Our target was a PEP-CTERM protein-sorting domain-containing protein from Gammaproteobacteria. The site lay mostly on its loops, a surface mixing aromatic and small residues with several aspartates.

Here is the target's sequence: MKLHLFSLATILSLVSFSTHATPILSSFTQPAVYFSQDHSLGYAFSSDTDTTVTALGFFDSNSDGLSADHEVGLWDASGSLLGLVDLSAGTGESLIDEFRYGFLSTGVNLLAGLTYYLAGTTNADDWVYQASDIVMDTGINYLGSYYTPNVGGSAKFPPILAPSREYMTVNALTAVRIPEPETILMFTLGLLGLKLSRRSIVKK

We began with this nanobody: DVQLQESGGGLVQAGGSLRLSCAASGSISSFRVVGWWRQAPGKEREFVARIKKSGNILLADSVKGRFTISIDSAENTLALQMNRLKPEDTAVYYCFAYRGSDYWGQGTQVTVSS

Predicted starting complex, target first:
Amino acid sequence: MKLHLFSLATILSLVSFSTHATPILSSFTQPAVYFSQDHSLGYAFSSDTDTTVTALGFFDSNSDGLSADHEVGLWDASGSLLGLVDLSAGTGESLIDEFRYGFLSTGVNLLAGLTYYLAGTTNADDWVYQASDIVMDTGINYLGSYYTPNVGGSAKFPPILAPSREYMTVNALTAVRIPEPETILMFTLGLLGLKLSRRSIVKK
Amino acid sequence: DVQLQESGGGLVQAGGSLRLSCAASGSISSFRVVGWWRQAPGKEREFVARIKKSGNILLADSVKGRFTISIDSAENTLALQMNRLKPEDTAVYYCFAYRGSDYWGQGTQVTVSS
Repeated sequence: MKLHLFSLATILSLVSFSTHATPILSSFTQPAVYFSQDHSLGYAFSSDTDTTVTALGFFDSNSDGLSADHEVGLWDASGSLLGLVDLSAGTGESLIDEFRYGFLSTGVNLLAGLTYYLAGTTNADDWVYQASDIVMDTGINYLGSYYTPNVGGSAKFPPILAPSREYMTVNALTAVRIPEPETILMFTLGLLGLKLSRRSIVKK
Repeated sequence: DVQLQESGGGLVQAGGSLRLSCAASGSISSFRVVGWWRQAPGKEREFVARIKKSGNILLADSVKGRFTISIDSAENTLALQMNRLKPEDTAVYYCFAYRGSDYWGQGTQVTVSS
């Protein structure tokens, strides 16, 4: 019956979040690369806050594709495997900067202050044995580079410290929630509200 | 069933040059990586140079500026041009190729006299 209230402004204050994947290794310069097989190598790190790892990555020199398949693993300090990805040769795996990523089917939760190990198989591809100007993501602490030889193509916990090396060969993505700009949301809701209000007015 | 055959090794005086070639039984462009490794007496085999299918080249630091790696598509060969040779370059040089598996040649001896 009646169209007396047509300016119904139901303004929902929606705080919208989007999830962004952020590498734990943000940047480095002057990578020195080598080409050899049969090692599992990478580095140890900790996070200042609880976080979730969603993907593990391997260096793709010049971003032109992996020549071989690689396993990349994530372990706790006891050497227990927490996550493993198998990266296929070629250009099909997701590229962020110079790293190709495989996604974990279930995210791996890391506890603040604990030490974790990240390592990948070298196989028939370039890998980084030294680098300069290493910057970890905010709150991520680099705790040294580690390796183990004679792995037969499978990623293994890397117990051997390499104190003069920076094995920036591997990376991981963490899940980060970022609020969307409220201005865009308010414009969208405003335009929706105007369209709904016009429909009510036109209805007679 | 992949066959790699090296040639061009020999004895050369320090400061001299040699060119190694590697012939493949199949198309050399079919491999994802081709390259050269070397092994000196009493030492582990070490990387020298490689070319990716993309054409990207990597040389070991010890040979940068002295060695050049190339593919001759017409001859279906992989080459290693070695200039300003040093006694430390004395080794057996192996042709290497990768396509799902590692393939190695028999090796060719390079001897650099002082």

Numbering ran sequentially along each chain, with no antibody scheme. All the structures were computed, and the verdicts on binding came from those models, with nothing measured. In each round, a script made an edit to the best design so far, which we'll call the baseline.

The first round changed the binder's leucine 58 to valine. This CDR2 leucine rested against the target's Val33. When binding was evaluated, the edit was predicted to hurt it badly. The model found no reliable way to seat the binder, perhaps because the shorter valine could not fill the leucine's space.

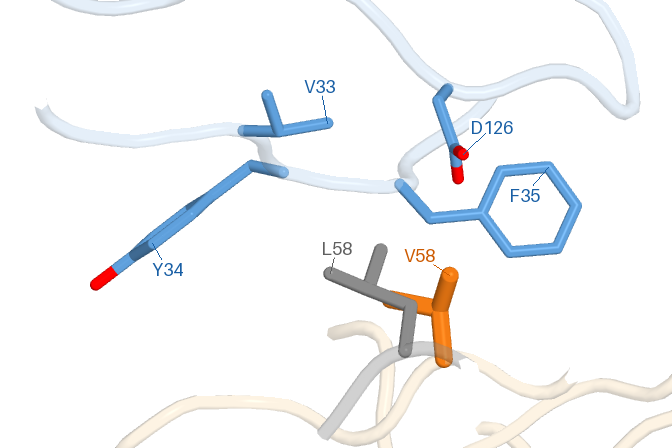
Leucine 58 to valine near the target's Val33, Tyr34, Phe35 and Asp126, with the old side chain gray, the new one orange and the target's residues blue. Each close-up shows one of several predicted models, with close polar atoms joined by dashes; the text goes by what most predictions agree on, which may be fewer bonds.

Next came phenylalanine 31 to leucine, in CDR1, where the phenylalanine had no consistent contact with the target. Following this edit, predicted binding was essentially unaltered. Leucine made no lasting contact either, so the position probably contributed little to the interface. We kept the phenylalanine.

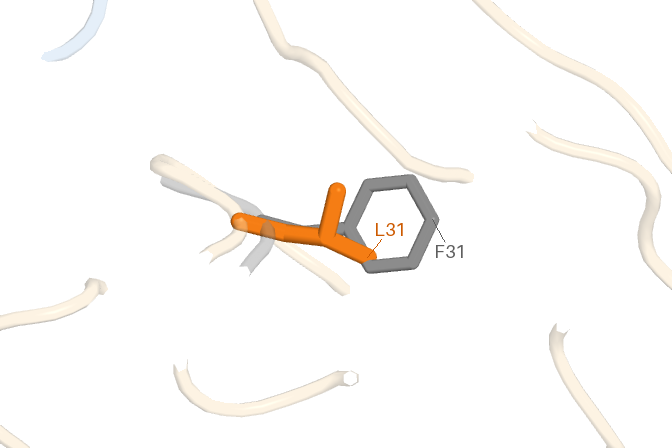
Phenylalanine 31 to leucine, with no target residue near enough to draw.

Round three changed lysine 52 to threonine. This CDR2 lysine formed salt bridges with the target's Asp60 and Asp64 and hydrogen bonds to the backbone of Ser61 and Gly65. Think of this edit as a major downgrade to predicted binding. No dependable complex emerged, plausibly because threonine had neither the charge nor the reach to engage that acidic loop.

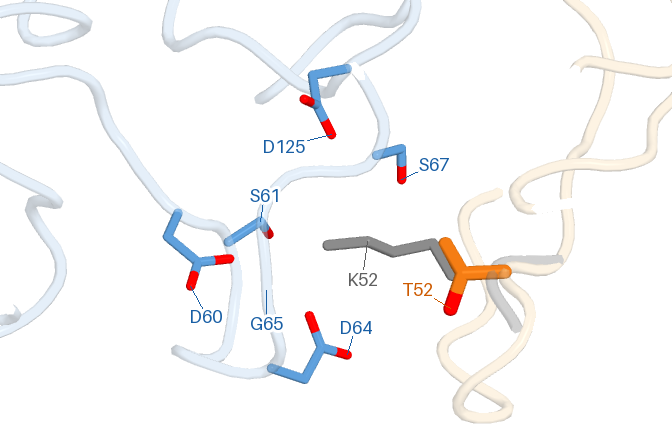
Lysine 52 to threonine, overlaid on the baseline's pose beside the target's Asp60, Ser61, Asp64 and Gly65.

Then came arginine 32 to asparagine, in CDR1. The arginine lay against the target's Ser67 and Ala89. For predicted binding, the edit was highly beneficial, and it became part of the baseline. Asparagine stayed against Ser67 and added a hydrogen bond to its backbone. A compact amide probably suited this spot better than a long, flexible side chain whose charge had no partner.

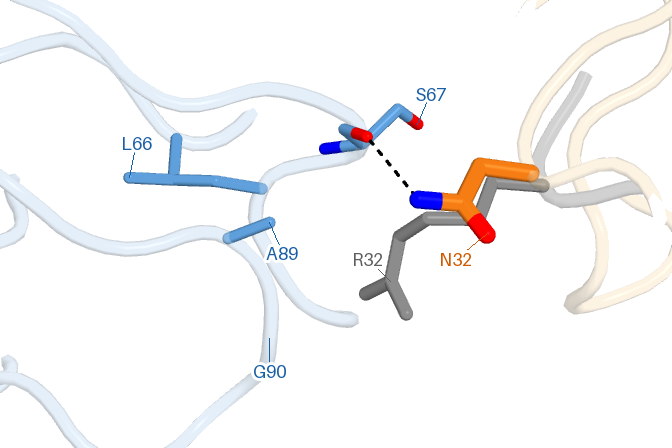
Arginine 32 to asparagine near the target's Leu66, Ser67, Ala89 and Gly90.

On this new baseline, we saw lysine 52 to threonine again. The lysine now paired with the target's Asp64 and hydrogen-bonded to the backbone of Ser61. According to the structural model, the edit sharply decreased binding. The binder again lacked a trustworthy placement, suggesting that Asn32 could not make up for the missing lysine.

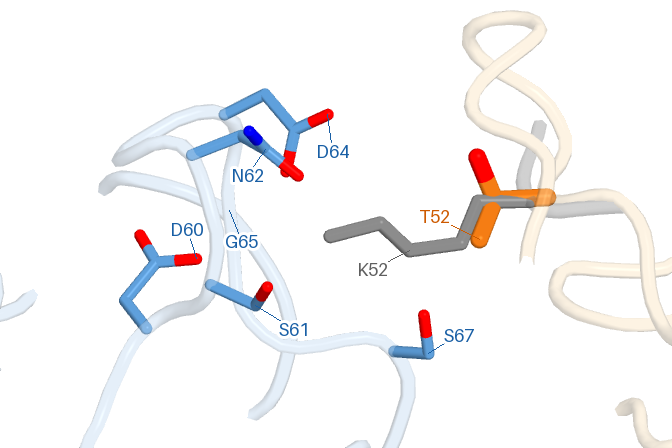
Lysine 52 to threonine, placed on the baseline's pose among the target's Asp60, Ser61, Asn62 and Asp64.

Round six tried lysine 52 to asparagine, replacing the same partner of the target's Asp64 and Ser61. On evaluation, this was predicted to hurt binding severely, and the model could not settle on a complex. Asparagine can donate hydrogen bonds, but like threonine it is short and neutral, so polarity alone was apparently not enough.

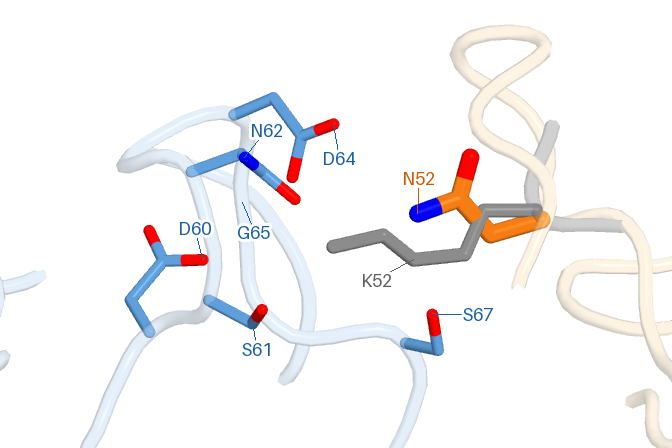
Lysine 52 to asparagine, superimposed on the baseline's pose near the target's Asp60, Ser61, Asn62 and Asp64.

Round seven changed leucine 58 to serine, at the contact with the target's Val33. Following the edit, computed binding was greatly reduced. Serine only grazed that valine, and the binder's Lys52 shifted its backbone hydrogen bond from the target's Ser61 to Gly65. A small polar side chain probably left the hydrophobic contact unfilled.

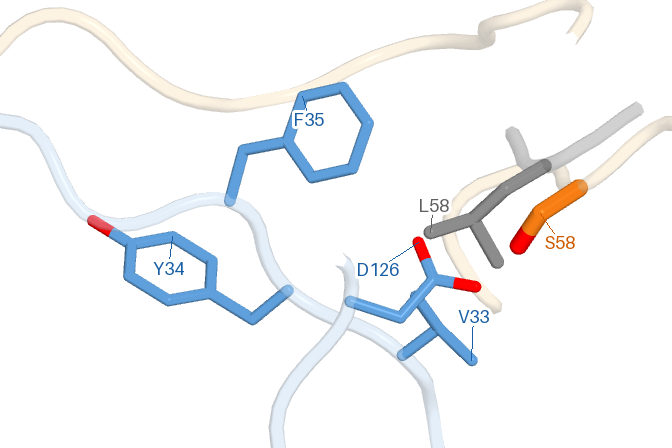
Leucine 58 to serine beside the target's Val33, Tyr34, Phe35 and Asp126.

What about leucine 58 to isoleucine, an isomer of the residue that lay on the target's Val33? Think of it as a steep downgrade in predicted binding. Isoleucine touched both Val33 and Asp126 of the target. The binder's Lys52 added bonds to Asp60 and the Gly65 backbone, and its Asn56 settled against Asn62. These contacts did not explain the loss, though branching close to the backbone, as in valine, may have fitted poorly.

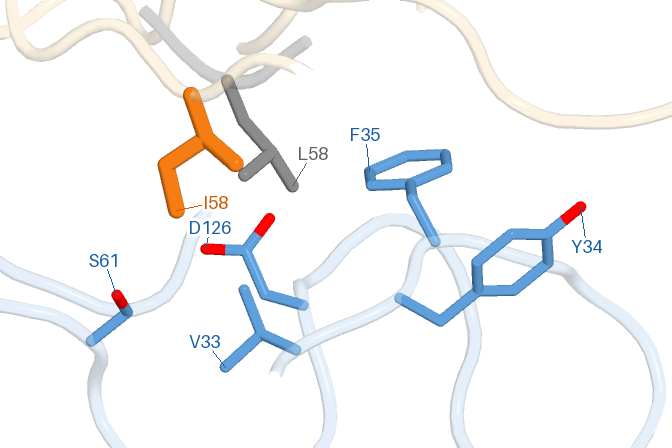
Leucine 58 to isoleucine near the target's Val33, Phe35, Ser61 and Asp126.

Round nine took leucine 58 to tyrosine, again opposite the target's Val33. For modelled binding, this was strongly detrimental. Tyrosine kept that contact and hydrogen-bonded to the valine's backbone, while the binder's Lys52 and its own Val33 gained contacts. However, the binder's framework residue Phe47 lost its packing and backbone hydrogen bond with the target's Tyr34. Taken together, the substitutions suggested that this spot needed leucine's particular size and shape.

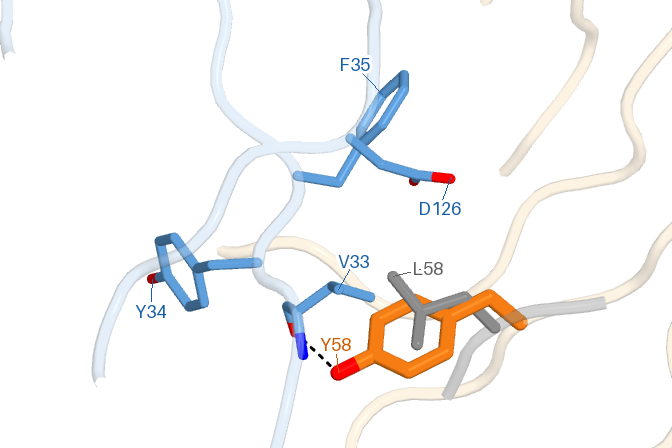
Leucine 58 to tyrosine alongside the target's Val33, Tyr34, Phe35 and Asp126.

Next was serine 54 to aspartate, in CDR2. The serine sat against the target's Asp64 and hydrogen-bonded to it. According to the model, the edit decreased binding substantially. The new aspartate still touched Asp64, but the hydrogen bond gave way to neighboring negative charges. Their repulsion likely outweighed a new contact between the binder's Phe96 and the target's Ala124.

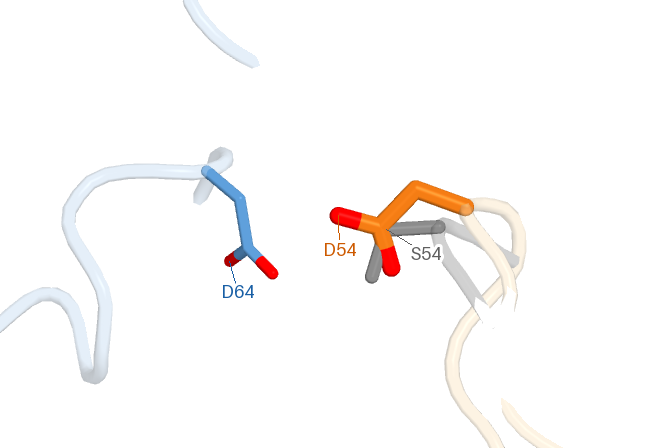
Serine 54 to aspartate next to the target's Asp64.

Round eleven changed serine 54 to glutamate, replacing the same hydrogen-bond partner of the target's Asp64. Binding was evaluated, and the edit was predicted to hurt it clearly, though less than aspartate had. Glutamate also brought negative charge near Asp64, but without pressing against it, so its longer chain may have eased the repulsion. The binder's Phe96 again reached Ala124, and its Lys52 traded the target's Ser61 backbone for that of Gly65.

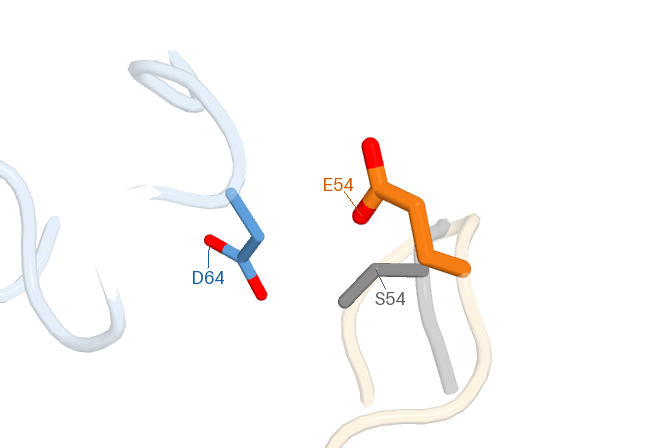
Serine 54 to glutamate next to the target's Asp64.

Then came the binder's valine 33 to asparagine. This CDR1 valine leaned on the target's Phe35. Following the edit, expected binding was much reduced. Asparagine left the ring and hydrogen-bonded to the backbone of the target's Ser67 and Ala124. Although the binder's Asn32 and Lys52 picked up contacts, Asn32 lost its hydrogen bond to Ser67, and Phe47 lost its hold on Tyr34. The new polar bonds were probably a poor exchange for hydrophobic packing on Phe35.

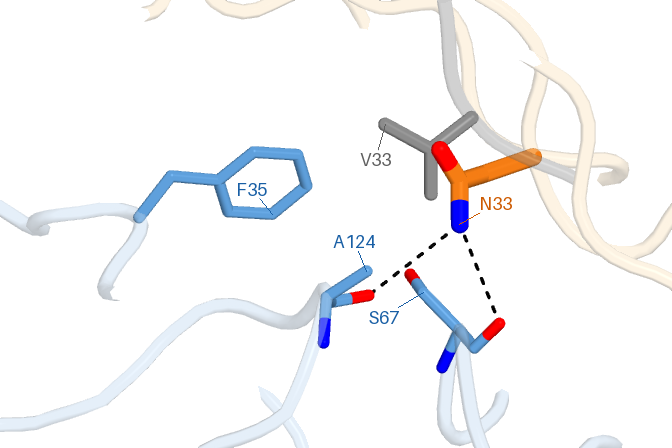
The binder's valine 33 to asparagine near the target's Phe35, Ser67 and Ala124.

Round thirteen changed tyrosine 98 to glutamate, in CDR3. The tyrosine covered the target's Ser67, Ala68 and Ala124. Think of this as a large downgrade to computed binding. The model offered no convincing arrangement of the two proteins. Glutamate probably could not replace a broad ring lying over small residues, and its charge may have been unwelcome near the target's Asp69.

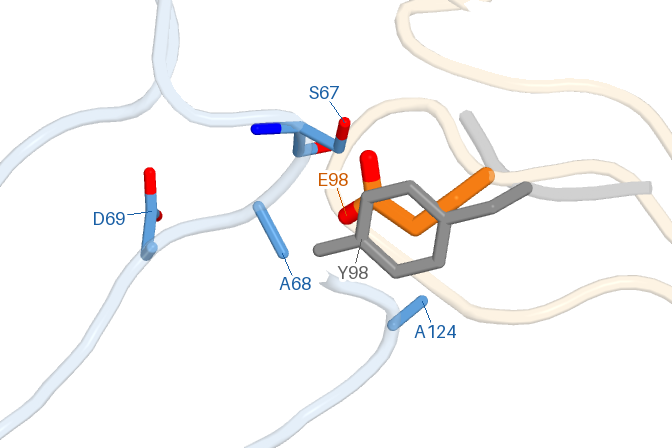
Tyrosine 98 to glutamate near the target's Ser67, Ala68, Asp69 and Ala124.

Next came asparagine 56 to leucine, in CDR2, where the asparagine hydrogen-bonded to the target's Asn62. For predicted binding, the edit was very detrimental. Leucine touched Asn62 but could not hydrogen-bond through its side chain. The binder's Lys52 gained a salt bridge to Asp126, while its Leu58 came away from the target's Val33, suggesting that the loss of a polar partner had unsettled the wider loop.

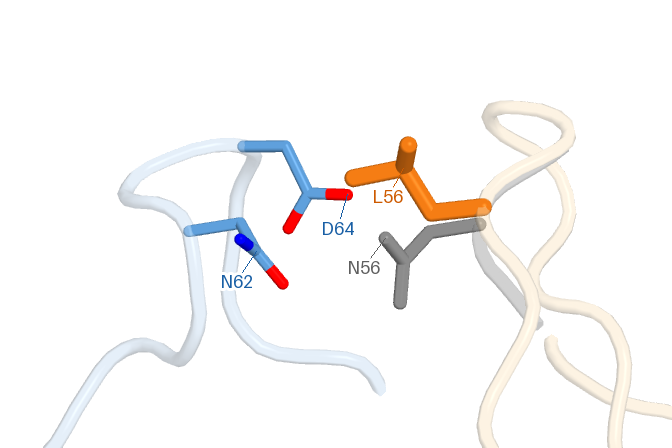
Asparagine 56 to leucine beside the target's Asn62 and Asp64.

Round fifteen changed aspartate 102 to phenylalanine, in CDR3. The aspartate had hydrogen-bonded to the target's Gln37 in the starting design, but in the baseline it merely brushed that residue. According to the structural model, the edit clearly increased binding, and it was carried forward. The ring nestled against the target's Phe35, Gln37, Asn123 and Ala124, probably burying surface that the small, charged aspartate had left open.

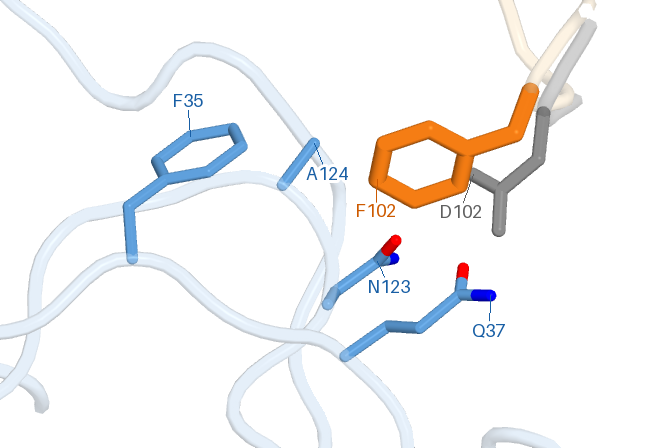
Aspartate 102 to phenylalanine among the target's Phe35, Gln37, Asn123 and Ala124.

Then came arginine 50 to phenylalanine. This CDR2 arginine lay against the target's Phe35 and formed a salt bridge with Asp126. On evaluation, the edit was predicted to hurt binding greatly, leaving no well-defined complex. A ring might have packed against Phe35, but it could not pair with the aspartate, and arginine's ability to do both likely mattered.

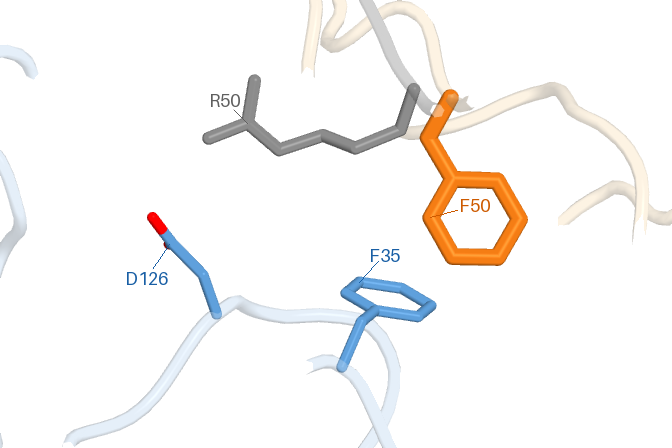
Arginine 50 to phenylalanine near the target's Phe35 and Asp126.

Round seventeen changed tyrosine 98 to aspartate. In this baseline, the tyrosine rested on the target's Ala68 and Ala124. Following the edit, modelled binding was sharply reduced, and the binder's position was again uncertain. As with glutamate, lost ring packing and added negative charge were both plausible causes, and these edits could not separate them.

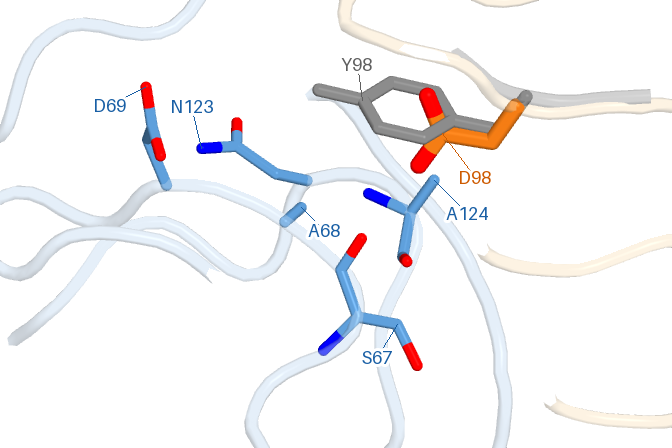
Tyrosine 98 to aspartate near the target's Ser67, Ala68, Asp69, Asn123 and Ala124.

The best design overall carried two edits, arginine 32 to asparagine and aspartate 102 to phenylalanine. Its interface was modelled with confidence, and it was predicted to bind far better than the start.

Here is its sequence: DVQLQESGGGLVQAGGSLRLSCAASGSISSFNVVGWWRQAPGKEREFVARIKKSGNILLADSVKGRFTISIDSAENTLALQMNRLKPEDTAVYYCFAYRGSFYWGQGTQVTVSS

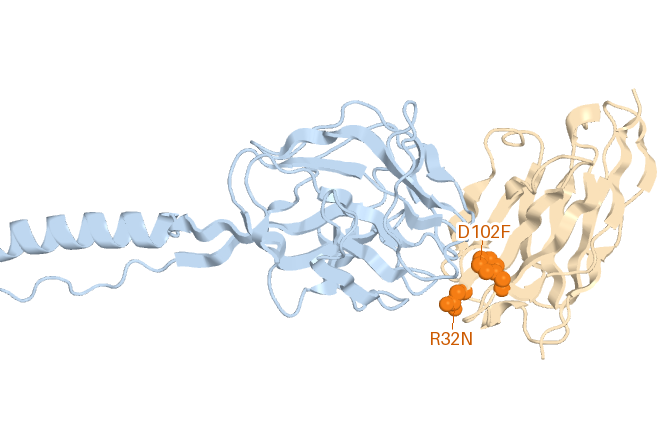
The whole final complex, with the target pale blue, the binder pale orange and the side chains that differ from the start shown as orange spheres.

So what did this target want from a binder? The predictions favored close packing around the target's Phe35, supplied by the binder's Val33, Arg50 and Phe102, along with the untested Trp37, Phe47 and Phe96. They favored leucine specifically at position 58, against the target's Val33, and tyrosine's ring at 98, over Ala68 and Ala124.

On the polar side, they favored long, positive side chains at binder positions 50 and 52, facing the target's Asp126 and Asp64. Compact, neutral hydrogen-bonding residues suited positions 32, 54 and 56, opposite the target's Ser67 backbone, Asp64 and Asn62.

The models argued against acidic residues at binder positions 54 and 98, against removing either of those positive charges, and against a polar residue at 33 or a hydrophobic one at 56. They also gave no reason to chase extra contacts at the cost of a snug fit that was already there.